# A minibinder against an ArsR-type protein, swap by swap

The starting design is an 88-residue helical minibinder directed at an HTH arsR-type domain-containing protein from Actinomycetes.

Target sequence, possibly one domain of the protein: MLADPTRLQLAGLLLDEEQSVSELATQLGKPVPAVSQHLAKMRMARLVTTRKVGTSVLYRVENGHVRQLVIDTIGHVEHLLDDVPAHHRAEGSAS

Starting design: PSPAEREQRRLLIDVLIDLMEDEVAVYRALVERLGIAEEEYERAVRALDEVRALAARGDYGDESYREVFAVMRRGNPKSRRFYEEFAQ

Predicted structure:
Amino acid sequence: MLADPTRLQLAGLLLDEEQSVSELATQLGKPVPAVSQHLAKMRMARLVTTRKVGTSVLYRVENGHVRQLVIDTIGHVEHLLDDVPAHHRAEGSAS
Amino acid sequence: PSPAEREQRRLLIDVLIDLMEDEVAVYRALVERLGIAEEEYERAVRALDEVRALAARGDYGDESYREVFAVMRRGNPKSRRFYEEFAQ
């Protein structure tokens, strides 16, 4: 099993769509407070921003430069973070 | 830079260190479990150590700030262009 890189995983999930802290925590299997702390830190650094929709607060990547940074950093790492229990998928080099 | 600008730079570098730490952890696991990505691991560790040393100085003026991104560029060539854009 690979390491548990929660902060990178959060960035990856937000590339797909804006989401609430509850949704992100559920997908990562992490406590809401832990995820919320990471997101707040990213927001203060202007890597992510928020939008209110009704009573929900949705997080999203701040802008296109940040989005591209996240894509290049996480795209390769995210693939490796997907469980590779069957070494068979590593044989996809012939694809 | 103003005190507010220095604080913003500090916050950004702190988060970048967080992400670099997670990146190092992933490469470490790849090396340990699969025997791959040793070169990437070594570069990521070196870059993380250098950025941490720069941050520990507490100097967020223009030269030190640009040096952080120069270090990140050397440690992760695949993301070099984006670190340059992010620093601007």
């Amino acid at each position: 099993m690979l390491a548990d890189p929660t902060r990178l995983q959060l960035a990856g999930l937000l590339l797909d769509e804006e989401q609430s802290v509850s949704e992100l925590a559920t997908q990562l299997g992490k406590p809401v407070p832990a995820v919320s702390q990471h997101l707040a830190k990213m927001r203060m650094a202007r890597l992510v921003t928020t939008r209110k929709v009704g009573t929900s607060v949705l997080y999203r990547v701040e802008n296109g430069h940040v989005r591209q940074l996240v894509i290049d950093t996480i795209g390769h790492v995210e693939h490796l973070l997907d469980d590779v229990p069957a070494h068979h998928r590593a044989e996809g080099s012939a694809s | 830079p103003s005190p507010a600008e220095r604080e913003q730079r500090r916050l950004l570098i702190d988060v970048l260190i967080d992400l670099m730490e997670d990146e190092v952890a992933v490469y470490r696991a790849l090396v340990e479990r699969l025997g791959i990505a040793e070169e990437e691991y070594e570069r990521a560790v070196r870059a993380l150590d250098e950025v941490r040393a720069l941050a520990a100085r507490g100097d967020y003026g223009d030269e030190s700030y640009r040096e952080v991104f120069a270090v990140m560029r050397r440690g992760n060539p695949k993301s070099r262009r984006f670190y340059e854009e992010f620093a601007q």

Every structure here is a computed model, and every binding outcome is a prediction drawn from such models, not a measurement.

The binder's helix 1 supplies most of the interface. Its Asp14, Asp18, Glu21 and Asp22 form salt bridges with a basic patch, target Arg7 and Lys41, while its Leu11, Val15 and Val26 meet largely nonpolar surface. From helix 4, Phe82 and Tyr83 rest against target Leu69, and Phe86 against target Leu47 and Val66.

Each mutant is made from, and compared with, the incumbent: the best design so far.

## p.Asp14Arg

Binder Asp14, in helix 1, pairs with target Lys41. With arginine here, predicted binding deteriorates sharply relative to the incumbent. The mutant cannot be placed reliably on the target, plausibly because an attraction has become a repulsion between positive charges. Asp14 stays.

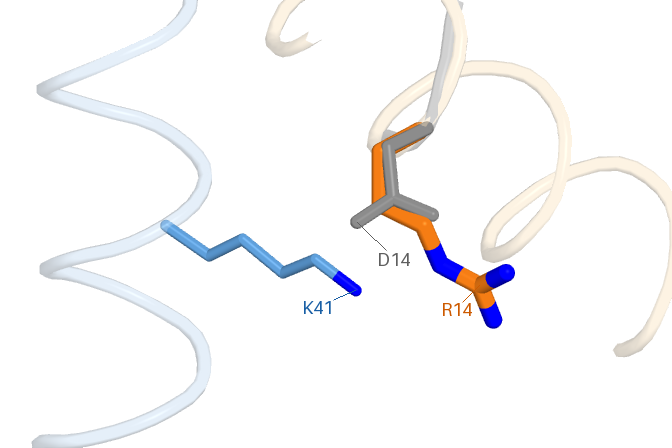
The p.Asp14Arg mutant is laid onto the incumbent's pose beside target Lys41, with the old side chain gray, the new one orange and the target blue. Dashes in these pictures mark polar contacts in a single prediction; the description keeps to bonds found in a majority of the models.

## p.Tyr60Phe

Tyr60 lies in a binder loop without persistent target contact, and phenylalanine removes only its hydroxyl. The computed result is tighter binding. Phe60 makes no lasting contact either, although the binder shifts on the target, so direct contacts do not explain the gain. This mutant becomes the incumbent.

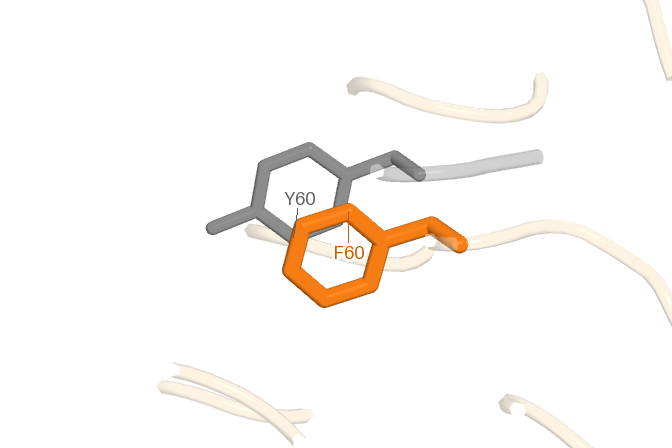
The p.Tyr60Phe swap is shown with no target residue near enough to draw.

## p.Leu30Met

Binder Leu30, late in helix 1, leans on target Leu80. If we introduce methionine, we see roughly steady predicted binding. Met30 reaches target Leu80 and Leu81, while binder Leu19 picks up target Leu8 and binder Tyr27 picks up target Leu80. Either nonpolar side chain seems adequate, and extra contacts need not mean a better design. Leu30 stays.

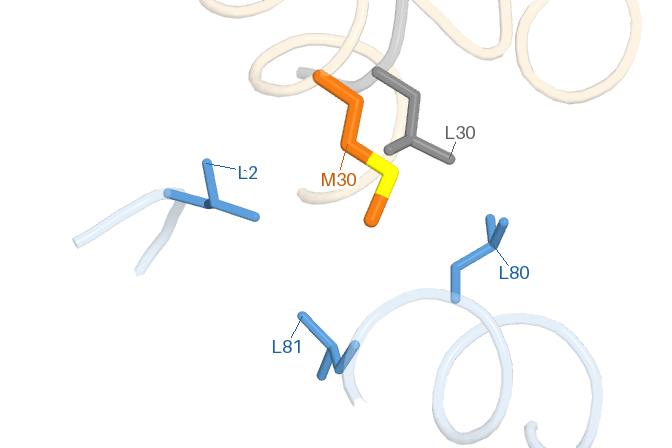
The p.Leu30Met swap appears with target Leu2, Leu80 and Leu81.

## p.Glu23Ala

Glu23, in binder helix 1, only grazes target Leu8, Thr73 and Ile74. Alanine is predicted to make the design bind better. Ala23 brushes target Leu8, Thr73 and Val77, and binder Leu19 now settles against target Leu8. The likely benefit is removing a carboxylate from largely nonpolar surroundings, where it would shed water with little compensation. Ala23 is carried forward with Phe60.

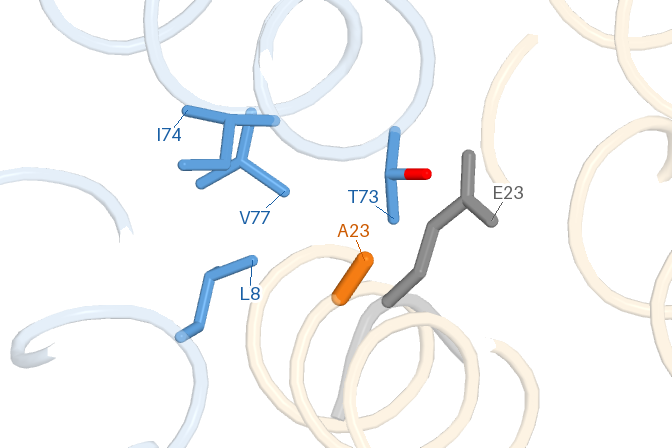
Target Leu8, Thr73, Ile74 and Val77 are drawn around p.Glu23Ala.

## p.Asp22Thr

Binder Asp22 nestles against target Pro5, Arg7 and Leu8, forms a salt bridge with Arg7, and hydrogen-bonds to the backbone of Arg7 and Leu8. If you put threonine here, predicted binding goes far down. No dependable pose emerges. These target residues lie at the start of a helix, where exposed backbone NH groups welcome a carboxylate, and neutral, branched threonine probably cannot fill that role. Asp22 stays.

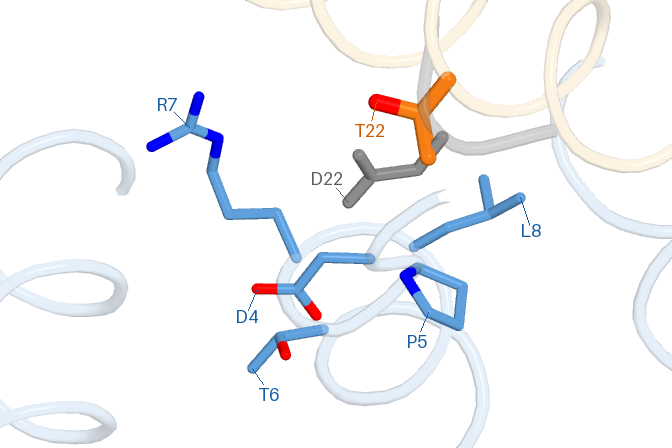
The p.Asp22Thr swap appears beside target Asp4 through Leu8.

## p.Asp18Leu

Binder Asp18, midway along helix 1, lies against target Arg7 and forms salt bridges with it and target Lys41. With leucine, modelled binding deteriorates greatly. Leu18 still touches Arg7 but cannot pair with either charge. The binder shifts, its Asp14 and Glu21 lose their salt bridges, and its Val15 leaves target Met42. Asp18, which is retained, appears to organize the surrounding charge network.

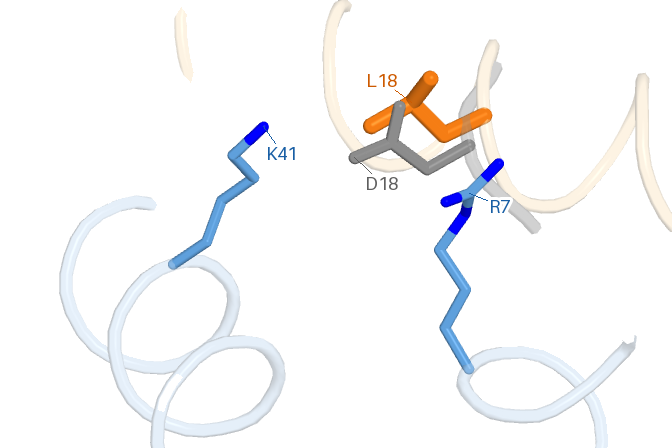
Target Arg7 and Lys41 are drawn with p.Asp18Leu.

## p.Asn76His

Asn76, in a binder loop, hydrogen-bonds to the backbone of target Asp72 and both touches and hydrogen-bonds to target His76. Computed binding with histidine is essentially unaltered. The new side chain only skims those residues, the pose moves, and binder Tyr27 loses its hydrogen bonds to the backbone of target His76 and Val77. These bonds may add little net stability, since water can replace them. The incumbent stands.

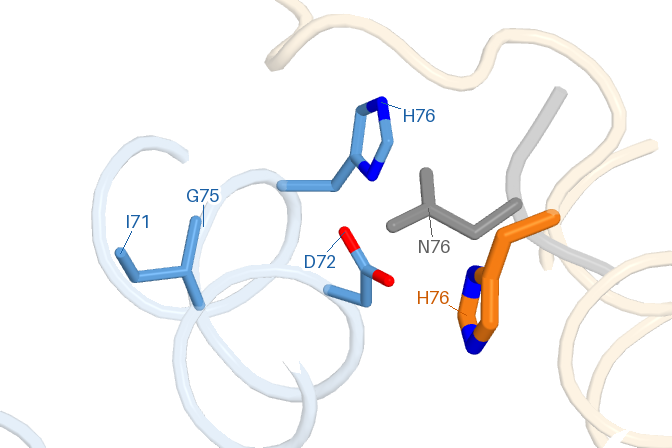
Binder swap p.Asn76His appears with target Ile71, Asp72, Gly75 and His76.

## p.Leu12Thr

Leu12, in binder helix 1, sits against target Leu47. If we introduce threonine, we see much looser predicted binding. Thr12 instead hydrogen-bonds to the backbone of target Ala45, and the binder repositions. Its Val26 gains target Leu81, but its Leu19 leaves target Leu8 and Ala11, and its Tyr27 loses the bond to target His76. A new hydrogen bond apparently cannot repay the lost hydrophobic fit. Leu12 stays.

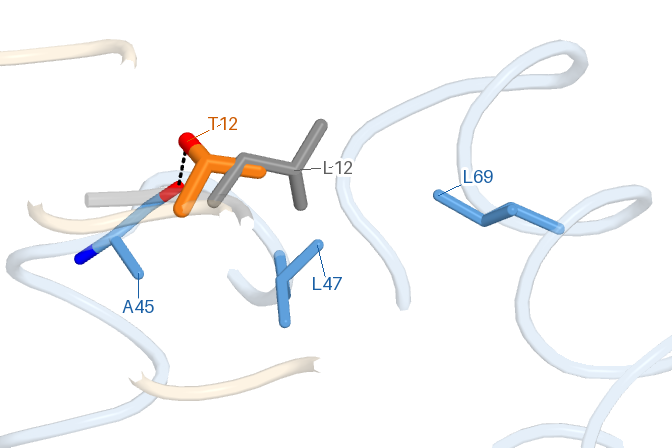
The p.Leu12Thr swap is shown with target Ala45, Leu47 and Leu69.

## p.Phe82Asn

Binder Phe82, in helix 4, touches the target in the starting design but has no consistent contact in the incumbent. Asparagine is predicted to make the design bind much as before. Asn82 finds no regular partner either, which probably explains why so large a chemical change is tolerated. Phe82 is kept.

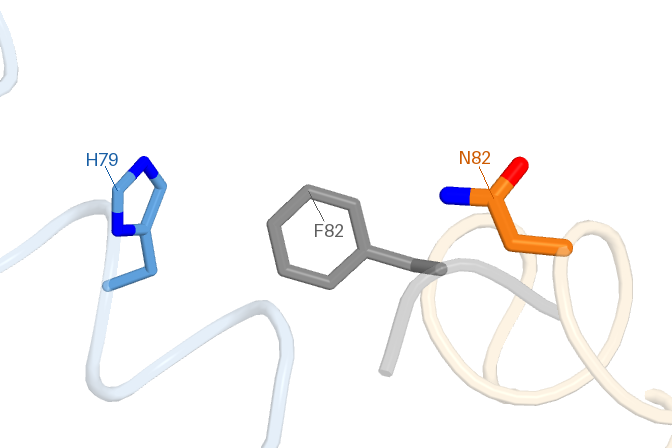
Target His79 is drawn with p.Phe82Asn.

## p.Tyr27Leu

Tyr27, in binder helix 1, lies across target His76, Val77 and Leu80 and hydrogen-bonds to the backbone of His76 and Val77. If you swap in leucine, predicted binding goes up. Leu27 retains only Val77. Elsewhere, binder Met20 gains target Thr73 and His76, and binder Arg73 gains target Gln68, while binder Asn76 gives up its bond to the target Asp72 backbone and its packing against target His76. The smaller side chain may let neighboring surfaces fit together better. Leu27 joins the incumbent.

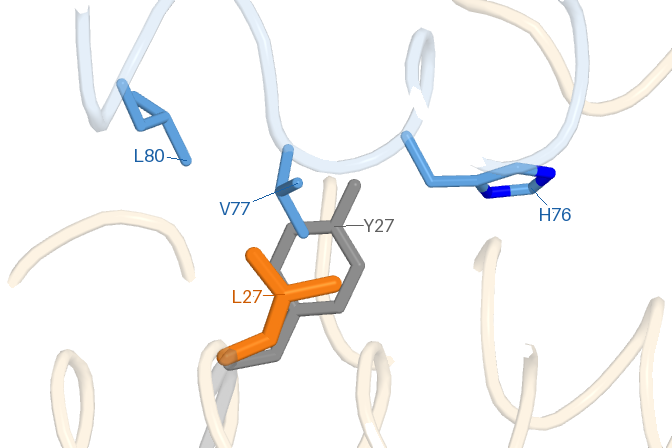
The p.Tyr27Leu swap appears with target His76, Val77 and Leu80.

## p.Asp18Glu

Binder Asp18 bridges target Arg7 and Lys41, and glutamate carries the same charge one methylene farther out. Relative to the incumbent, predicted binding deteriorates. Glu18 keeps the salt bridges but no longer lies snugly against Arg7. Binder Asp14, Val15 and Leu19 lose their links to target Lys41, Met42 and Ala11, respectively. Length therefore seems to matter alongside charge, and Asp18 stays.

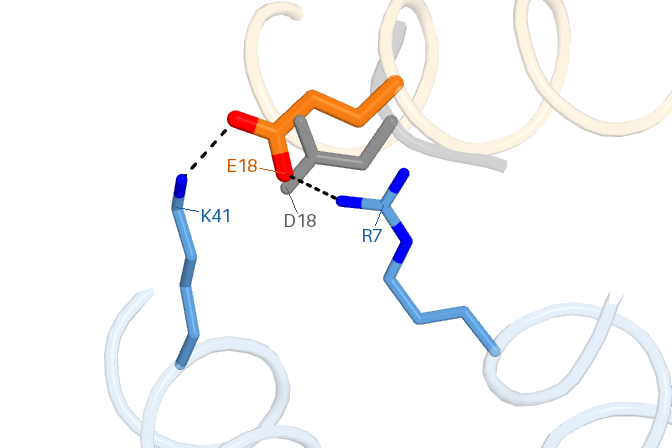
The p.Asp18Glu swap is shown beside target Arg7 and Lys41.

## p.Leu27Glu

Binder Leu27 rests on target Val77. For glutamate, the computed result is far weaker binding. Glu27 finds no stable contact, binder Met20 parts from target Thr73 and His76, and binder Leu12 from target Leu69. A charge is probably ill suited to this nonpolar patch, which both tyrosine and leucine can cover. Leu27 remains.

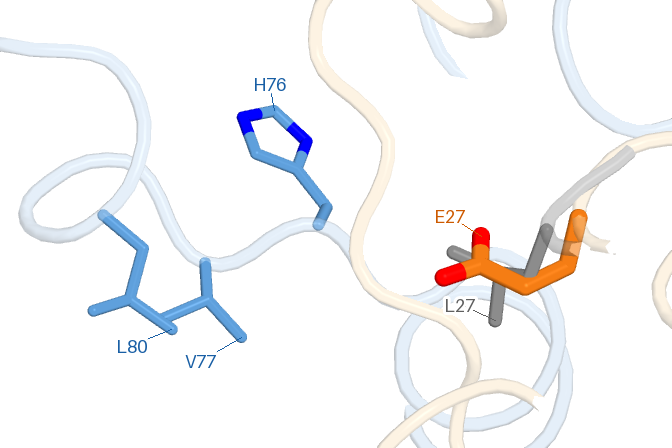
Target His76, Val77 and Leu80 are drawn with p.Leu27Glu.

## p.Ala23Glu

Binder Ala23 lightly touches target Leu8 and Val77. If we restore the original glutamate, now alongside Leu27, we see much looser modelled binding. Glu23 hydrogen-bonds to target His76 and presses against it and Val77, but binder Met20 and Arg73 lose the contacts that arrived with Leu27. As in the earlier comparison, a long, charged side chain seems to fit poorly here, even with a hydrogen-bond partner. Ala23 remains.

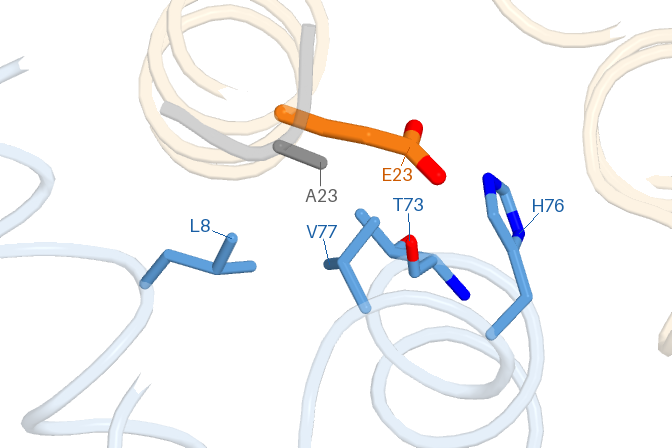
The p.Ala23Glu swap appears with target Leu8, Thr73, His76 and Val77.

## p.Leu19Phe

Leu19, in binder helix 1, tucks against target Arg7, Leu8 and Ala11. Phenylalanine is predicted to make the design bind far worse. The ring keeps those partners and adds target Met42 and Leu47, while binder Gln8, Asp14 and Ser79 gain interactions too. However, binder Met20 loses target Thr73 and His76, and binder Phe69 loses target His65. The extra bulk may wedge that side of the interface apart. Leu19 stays.

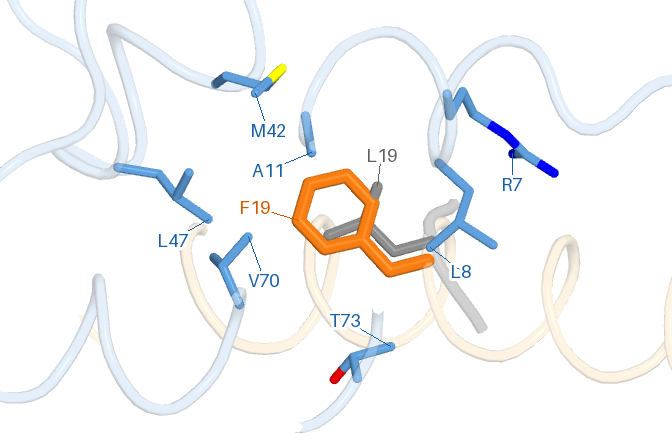
The p.Leu19Phe swap is shown among target residues including Arg7, Leu8, Ala11, Met42 and Leu47.

## p.Asp22Asn

Binder Asp22 engages the charge of target Arg7 and the backbone of Arg7 and Leu8. If you substitute asparagine, similar in shape but neutral, predicted binding goes down steeply. Asn22 touches target Pro5 and Leu8 without the salt bridge or hydrogen bonds, and binder Leu12, Asp14 and Val15 also lose contacts. Together with the threonine mutant, this suggests that the carboxylate itself matters. Asp22 is kept.

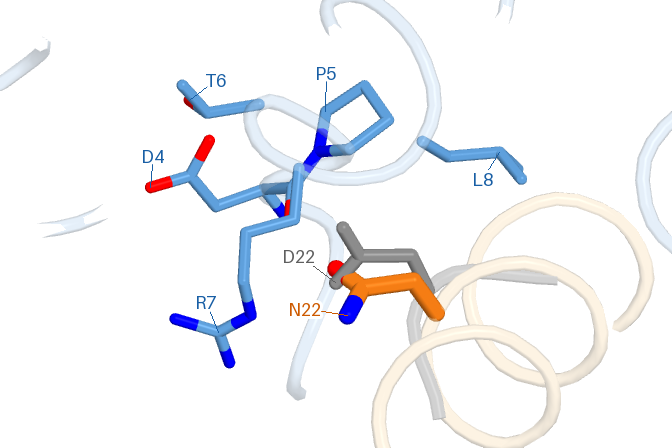
Target Asp4 through Leu8 are drawn with p.Asp22Asn.

## p.Asp18Phe

Phenylalanine puts an aromatic ring where binder Asp18 pairs with target Arg7 and Lys41. Relative to the incumbent, predicted binding deteriorates severely. The complex is too uncertain for contacts to be read, but lost charge and added bulk are likely causes, consistent with the leucine and glutamate mutants. Asp18 stays.

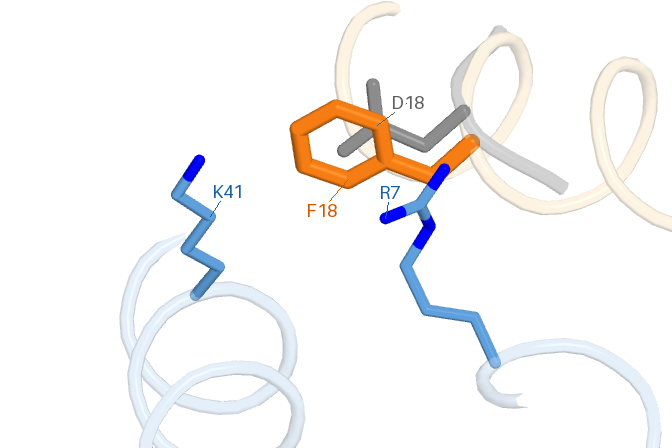
The p.Asp18Phe swap appears with target Arg7 and Lys41.

## p.Glu23Ala+p.Tyr27Leu+p.Tyr60Phe

The best design overall combines these swaps. Its interface is confidently modelled, and its predicted binding is far better than the starting design's.

Final sequence: PSPAEREQRRLLIDVLIDLMEDAVAVLRALVERLGIAEEEYERAVRALDEVRALAARGDFGDESYREVFAVMRRGNPKSRRFYEEFAQ

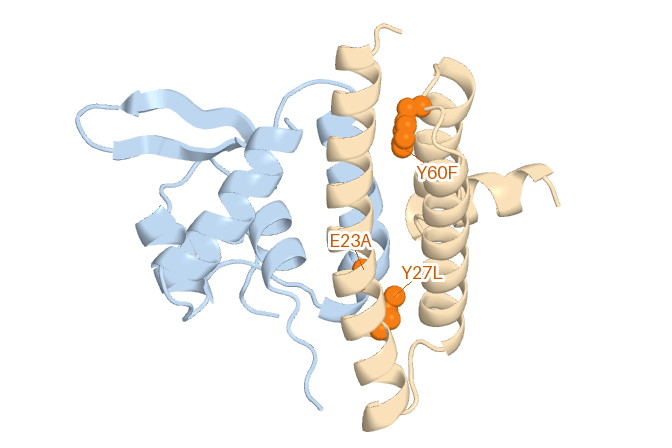
The whole final complex shows the target in pale blue and the binder in pale orange, with the side chains of p.Glu23Ala+p.Tyr27Leu+p.Tyr60Phe as orange spheres.

## What this target wants from a binder

The predictions favor an acidic stripe on helix 1 facing target Arg7 and Lys41: aspartates at binder positions 14, 18 and 22, accompanied by the untested Glu21. Beside it they favor moderately sized nonpolar side chains, with leucine at 12, 19 and 27, leucine or methionine at 30, and a small alanine at 23. Binder Phe60 is also preferred, for no evident contact reason.

In the final model, binder Val15 and Met20 extend the nonpolar face, and Tyr65, Phe69, Met72 and Arg73 of helix 3 cover the target from His65 to Thr73, though no swap tests them. Binder positions 76 and 82 tolerate the swaps tried.

The predictions argue against reversing the charge at binder position 14, neutralizing 18 or 22, lengthening 18, placing a small polar residue at 12, putting an aromatic ring at 19, or bringing glutamate to 23 or 27.